Q: The target is a GntR family transcriptional regulator from Alcaligenaceae: MSETAMPAGDPARQQLADRLRDAITEGVYLPGDKLTERELCERFAASRPSMREAIRQLDGEGLLEVAPHRGPAVRAIDEAQFHELHEVRVALQKLAAACFAMRGTPEQMDAFALRIDEFEQALVSRDVPRIRATKHQLFEAFIAGARNEPLAAFIRKINARLGFLWASSMNHPNRPAESVDEFHRLLGAIRERDPEAAQAAIVLQNQRARAVGLHALELFQKRRASP

The starting design is an 87-residue minibinder: MTLRELAEEILKNKGFTPETVEEIVRIAEEELRKSAGDEEKRKETLEEVLEVLEYLIEKAEKSKNPKDQEFALSLYAIYVYFFVRYA

Predicted structure:
Amino acid sequence: MSETAMPAGDPARQQLADRLRDAITEGVYLPGDKLTERELCERFAASRPSMREAIRQLDGEGLLEVAPHRGPAVRAIDEAQFHELHEVRVALQKLAAACFAMRGTPEQMDAFALRIDEFEQALVSRDVPRIRATKHQLFEAFIAGARNEPLAAFIRKINARLGFLWASSMNHPNRPAESVDEFHRLLGAIRERDPEAAQAAIVLQNQRARAVGLHALELFQKRRASP
Amino acid sequence: MTLRELAEEILKNKGFTPETVEEIVRIAEEELRKSAGDEEKRKETLEEVLEVLEYLIEKAEKSKNPKDQEFALSLYAIYVYFFVRYA
Repeated sequence: MSETAMPAGDPARQQLADRLRDAITEGVYLPGDKLTERELCERFAASRPSMREAIRQLDGEGLLEVAPHRGPAVRAIDEAQFHELHEVRVALQKLAAACFAMRGTPEQMDAFALRIDEFEQALVSRDVPRIRATKHQLFEAFIAGARNEPLAAFIRKINARLGFLWASSMNHPNRPAESVDEFHRLLGAIRERDPEAAQAAIVLQNQRARAVGLHALELFQKRRASP
Repeated sequence: MTLRELAEEILKNKGFTPETVEEIVRIAEEELRKSAGDEEKRKETLEEVLEVLEYLIEKAEKSKNPKDQEFALSLYAIYVYFFVRYA
């Protein structure tokens, strides 16, 4: 069976698995949420065979779990797993920042800067879909600048495992300038080709992210994410 | 009781406690549920919920009481929950 012939960059050509992974990463589906193939097919405008393949792929990546008598569910994490995953994420992000400072092209630095500006505009607008999209694009530009494909893959996996818990620090509702300042500090270190300063910027950025993520985990455990 | 009324009561009398944080979530979800049949009203209700949460976060962060400052993290988690789940 041949692959799709749709043009590159067309939204219809985006792999279904990538779209579902993004939804998990952005918190549309929370850890422990139970899903149905019918709902997923409707939301993503996808056929059942295509959705089954996407689900199988994400199960293999550890993002979903599938049981014989139940539909797919977003794999839950507990507090111990949160701390372990966060630890790995910070280490990987520090390496990415150092790589970006050492290897990034001026064009990649400019692309990252553009995404920071777009994210700031989205925060000011309070347009949630736009904030989520610009946040995703901002992180993709960051990991692209690191010029390390295995690292990019691991970061995407960790971010998806943490999901919404990873996302919380980036959407500071009353401190959009602080969120943006943190990214400009990182960009400045990268432009100066200073990997130690870039790593330090990552550490400072993630101190609050850990605390907010832990509170978010506690909230979801109390409320059960499933309707 | 509306979420704005609870916010005023928190600032005047109750303070930031685990009970008031849980009440914020309960009231906000109830208000969003009431608007479920009307997309324009739902969007307006969500905007109001987020505005009240932003106000409470600001007050908690600027409070001289260290416990209030600590509760700002819980309010952030609530804000992001509504931001992502209901928008």

A: Every structure and change in binding discussed here is a prediction, not a measurement.

Q: I need a binder at least as good as the starting template. Is V to D at position 84 predicted to clear that bar?

A: No, it is predicted to fall short. V84, on binder helix 4, rests against target G27 and forms a backbone hydrogen bond with R132. The mutant cannot be placed reliably, perhaps because this spot tolerates a charge poorly.

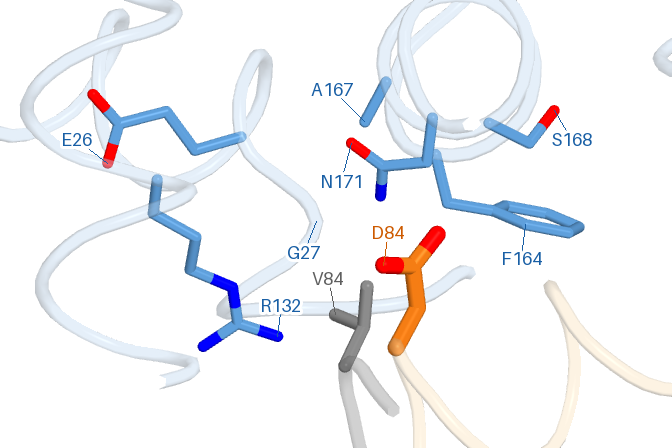
V to D at position 84, old side chain gray and new orange, with target residues including G27, R132 and F164 in blue. In every panel, a dashed line is a polar contact in that particular model; some don't hold up in repeat predictions, and the text doesn't count them.

Q: Does E to S at position 29 improve predicted binding?

A: No, predicted binding declines. E29, on binder helix 2, forms a salt bridge with target R223. Serine lacks the charge and reach for that, which may be why the mutant finds no convincing pose.

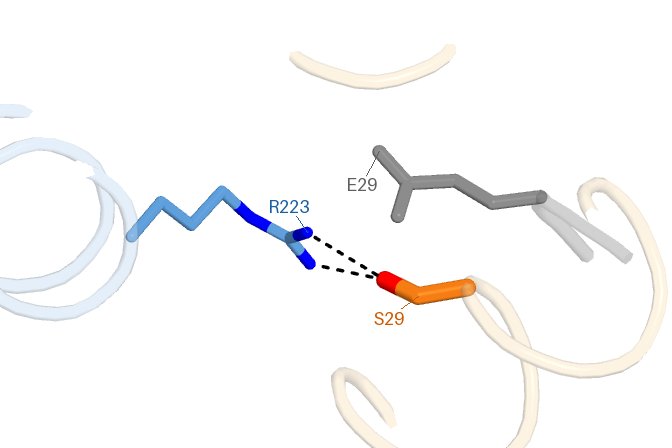
E to S at position 29, beside target R223.

Q: Is I to A at position 78 worse in the predictions?

A: No, it's better, and becomes the template. Either residue on helix 4 only grazes target L219. Binder V84 gains contact with target F220, while binder E54 stops packing against target N174. These changes don't clearly explain the gain.

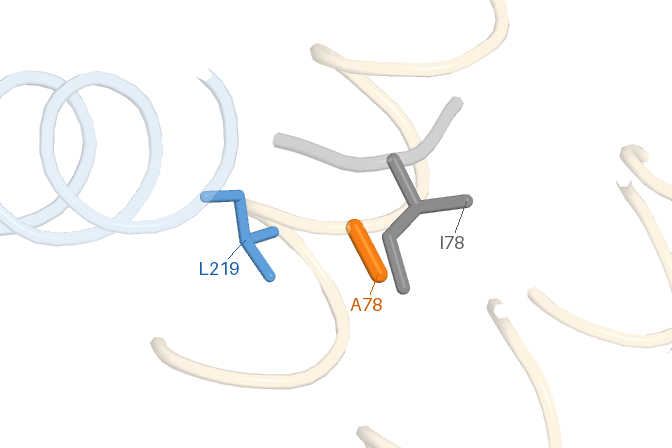
I to A at position 78, beside target L219.

Q: Is Y to S at position 81 expected to hold the target more firmly?

A: No, far less firmly, by prediction. The binder's Y81 ring, on helix 4, lies against target L219, F220 and R223. With serine the placement becomes uncertain, suggesting that the large ring is an anchor.

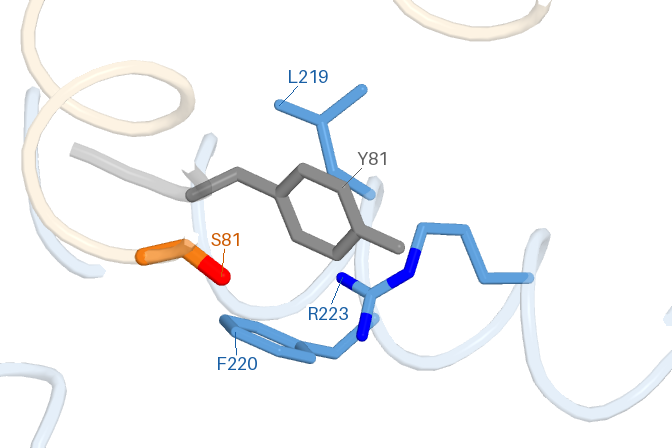
Y to S at position 81, with target L219, F220 and R223.

Q: Does Y to S at position 79 favor or disfavor modelled binding?

A: It favors it in the model, so the swap is kept. This helix 4 position trades contact with target P173 for H172, and the binder shifts. Binder E47 now pairs with target R126, and binder L50 meets target P173. Binder E54 leaves target R126 and N174 for a salt bridge with R175, while binder V25 loses target R223. Removing the bulky ring may let helix 3 settle better against the target's loops.

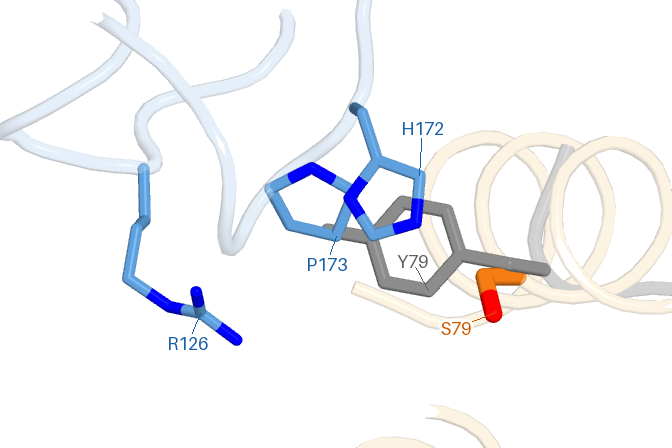
Y to S at position 79, with target R126, H172 and P173.

Q: Is A to G at position 77 predicted to be at least as good as the template?

A: Yes, it roughly matches it, though the template stays unchanged. Binder A77, on helix 4, sits against target H215 and A216, which glycine only brushes. Binder E70 and S74 lose hydrogen bonds to target H215, but binder L50 and E54 gain contacts with target N174, possibly compensating.

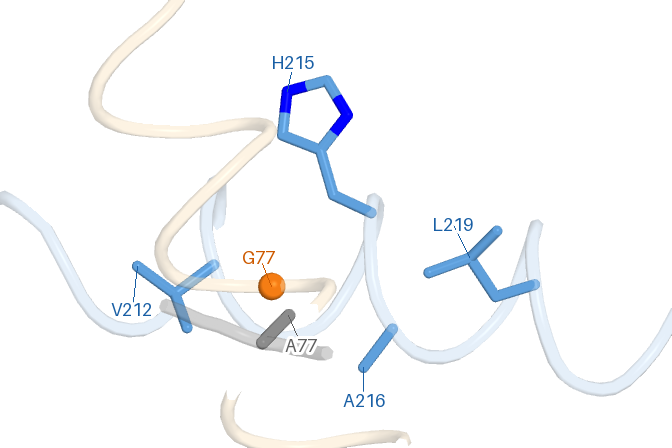
A to G at position 77, facing target V212, H215, A216 and L219.

Q: Do E to K at position 61 and V to I at position 84 together improve computed binding?

A: No, computed binding declines. On helix 3, binder E61's salt bridge with target R175 gives way to neighboring positive charges, although binder E58 picks up that arginine. Binder I84 keeps valine's contact with target F164 and adds V128. Repulsion is a plausible cause, but neither swap is tested alone.

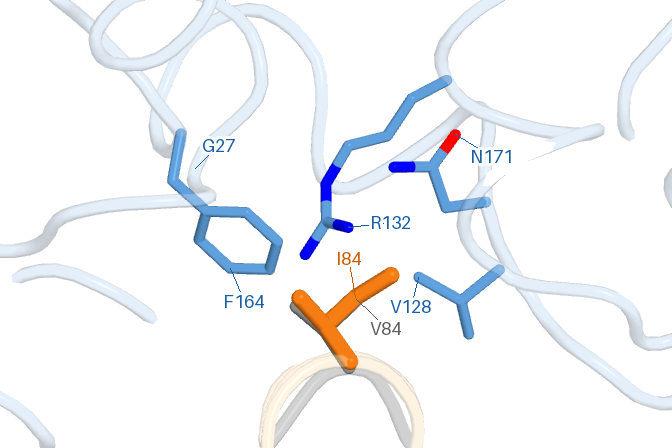
V to I at position 84, with target residues including V128 and F164.

Q: Is L to V at position 50 a worse binder in the model?

A: Yes, it is modelled as far worse. Binder L50, on helix 3, leans on target P173, which the shorter valine hardly reaches. Binder E47 loses its salt bridge to target R126, and binder E54 switches from target R175 back to R126. Leucine's reach may support the whole arrangement.

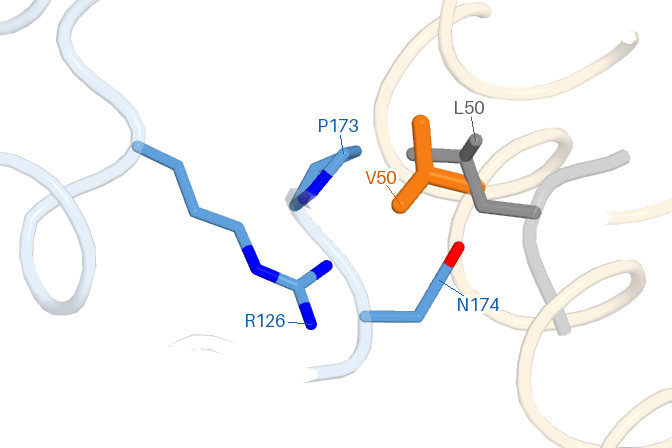
L to V at position 50, with target R126, P173 and N174.

Q: Does A to K at position 87 give a firmer predicted hold?

A: No, the predicted hold is weaker. Alanine at the binder's tail just skims target V128. Lysine makes fuller contact there, but brings a positive charge near target R126, which probably outweighs the packing.

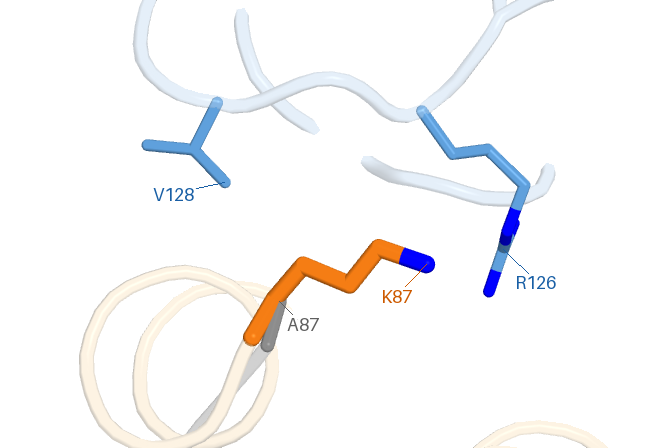
A to K at position 87, with target R126 and V128.

Q: Do the predictions favor or disfavor E to K at position 22?

A: They strongly disfavor it. Binder E22, on helix 2, forms a salt bridge with target K222, whereas lysine finds no lasting partner. Binder Y76 and V80 also lose contact with target S169 and F164, respectively, so reversing the charge seems to disturb helix 4 too.

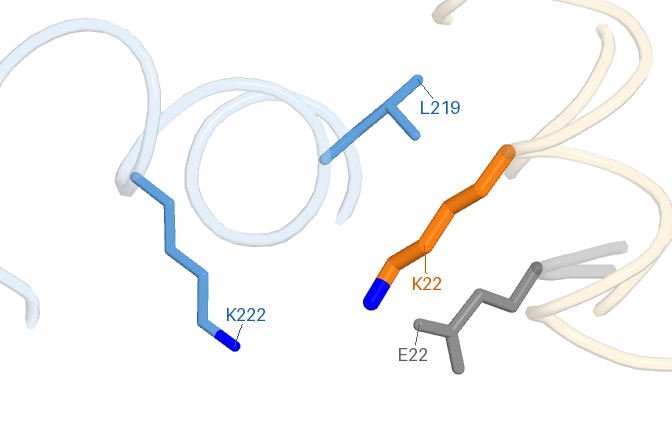
E to K at position 22, with target L219 and K222.

Q: Is A to M at position 77 expected to at least equal the template?

A: No, it is expected to fall far short. Binder A77 fits against target H215 and A216, and the mutant has no dependable pose. Methionine is probably too long for the space between the helices.

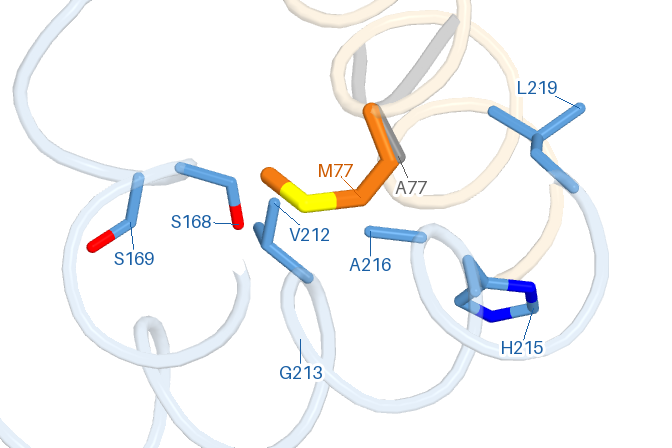
A to M at position 77, laid onto the template's pose, with target residues including V212, H215 and A216.

Q: Does V to A at position 84 improve modelled binding?

A: Yes, modelled binding improves, and this mutant is the new template. Both side chains touch target F164, so the contacts offer no clear reason. With aspartate and the isoleucine-containing mutant both faring worse, a small nonpolar residue may simply fit best.

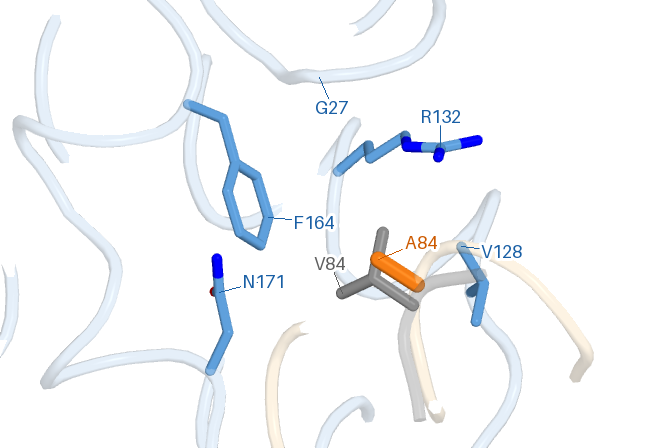
V to A at position 84, with target residues including G27, R132 and F164.

Q: Is E to D at position 54 predicted to be worse?

A: Yes, it comes out worse. Either acid on helix 3 pairs with target R175, but binder Y76 loses its packing against target S169 and R175. Keeping the salt bridge with a shorter side chain may pull those surfaces out of alignment.

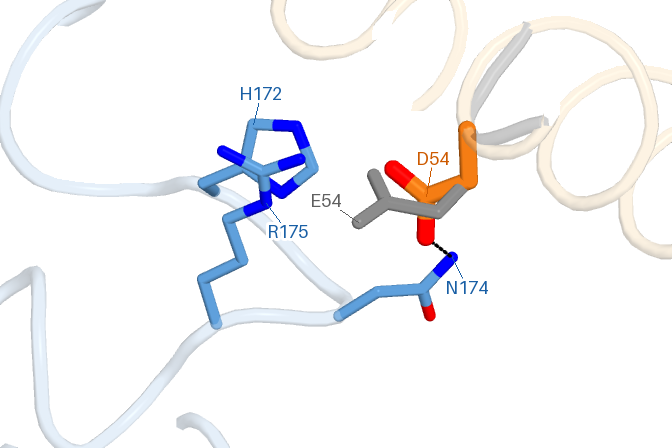
E to D at position 54, with target H172, N174 and R175.

Q: With L to F at position 50 and A to G at position 77, is the target modelled as more firmly bound?

A: Yes, more firmly in the model, and both swaps join the template. Binder F50 exchanges leucine's contact with target P173 for a backbone hydrogen bond to N174, which binder S79 also bonds to. Binder V25 and L73 gain contact with target R223 and R208, respectively. Glycine again hardly meets the target helix, hydrogen bonds to target H215 disappear, and binder E54 releases target R175. Glycine alone is neutral on an earlier template, which hints at phenylalanine, but the gain could need both.

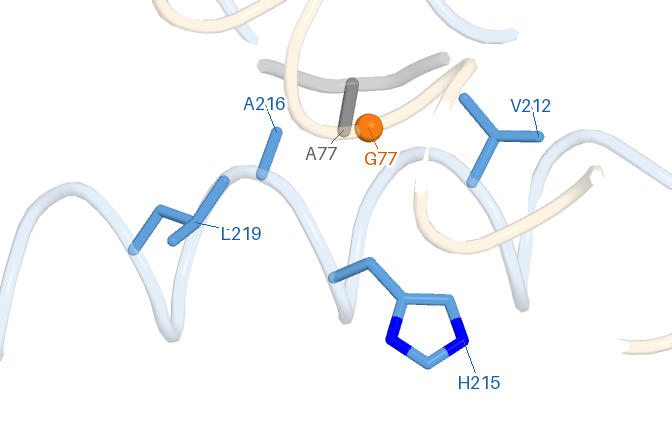
A to G at position 77, with target V212, H215, A216 and L219.

Q: Does E to I at position 61 help or hurt predicted binding?

A: It is predicted to hurt. Binder E61 bridges to target R175 and R208, despite the target's acidic E178 nearby. Isoleucine makes no stable contact, and new packing by binder Y76 and S79 around target N174 apparently cannot replace the charge pairs.

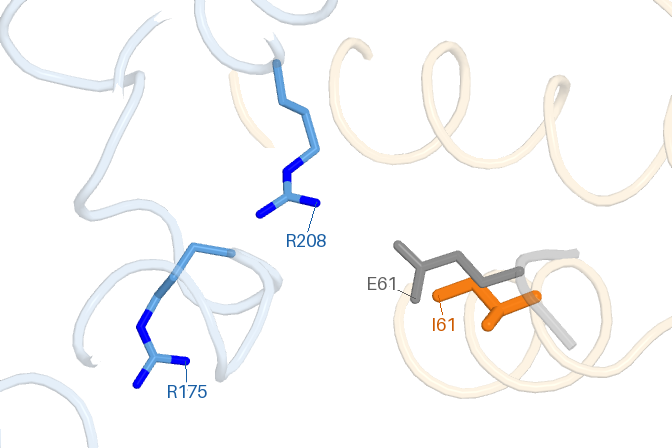
E to I at position 61, with target R175 and R208.

Q: Does L to F at position 73 reach the template's level in the predictions?

A: No, it falls short of it. Binder L73, on helix 4, lies against target R208. Phenylalanine keeps that contact and adds target A211, while binder F83 gains target P173. The added contacts leave the decline unexplained.

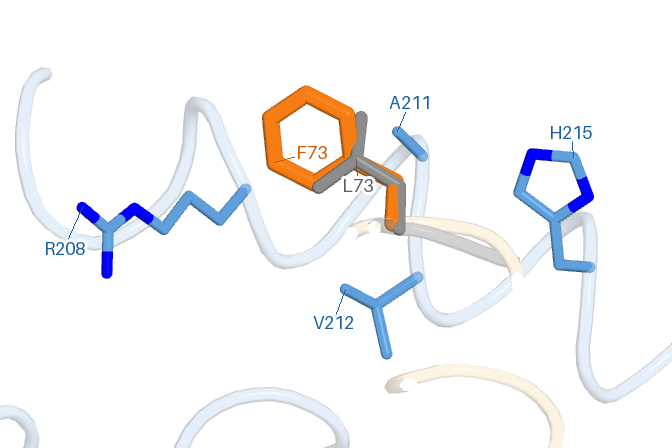
L to F at position 73, with target R208, A211, V212 and H215.

Q: Does L to Q at position 73 improve computed binding?

A: No, computed binding drops sharply. Where leucine nestles against target R208, glutamine leaves the binder without a well-defined placement. Its polar amide may be a poor substitute for nonpolar packing.

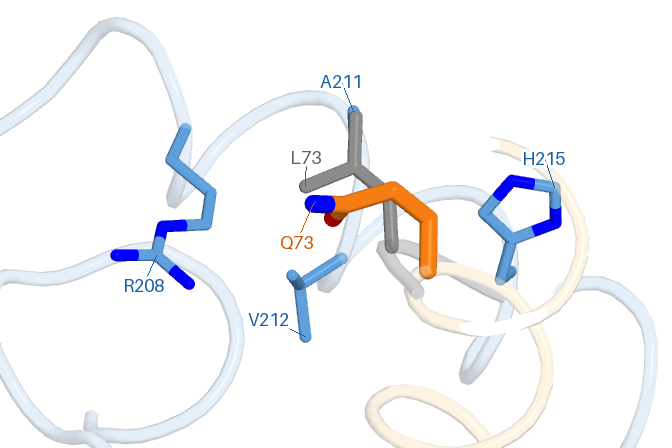
L to Q at position 73, with target R208, A211, V212 and H215.

Q: Which design comes out best overall?

A: The one carrying L to F at position 50, A to G at 77, I to A at 78, Y to S at 79 and V to A at 84. It is predicted to bind far better than the start, with a confidently modelled interface: MTLRELAEEILKNKGFTPETVEEIVRIAEEELRKSAGDEEKRKETLEEVFEVLEYLIEKAEKSKNPKDQEFALSLYGASVYFFARYA

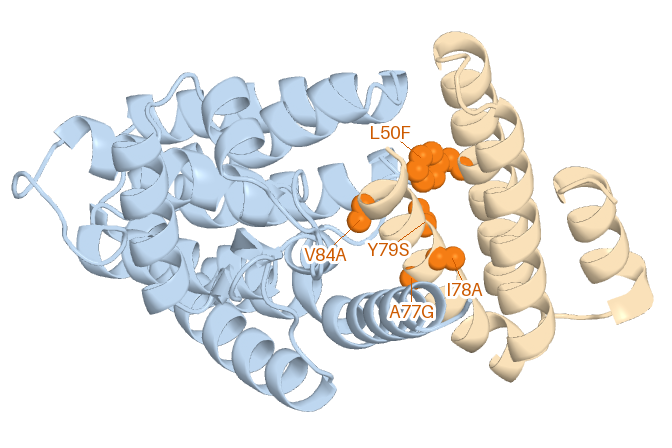
The final complex, with the target pale blue, the binder pale orange and side chains that differ from the start as orange spheres.

Q: What does this target want from a binder?

A: The predictions favor a largely nonpolar face on helix 4, flanked by acids. Binder Y81 supplies a large ring against target L219, F220 and R223, and leucine suits position 73 better than phenylalanine or glutamine. Binder Y76, V80 and F83 also line the interface, though no swap tests them. Small residues are preferred between these: glycine or alanine at 77, alanine at 78 and 84, and serine at 79. At 50, beside the target's P173 and N174, a large hydrophobic residue is favored, with phenylalanine doing best when paired with binder G77.

Glutamates at binder positions 22, 29, 54 and 61 complement the target's basic residues, pairing respectively with K222, R223, R126, and both R175 and R208 in the final model. The predictions argue against removing or reversing the charges at 22, 29 and 61, shortening 50, 54 or 81, crowding 77, or introducing aspartate at 84 or lysine at 87.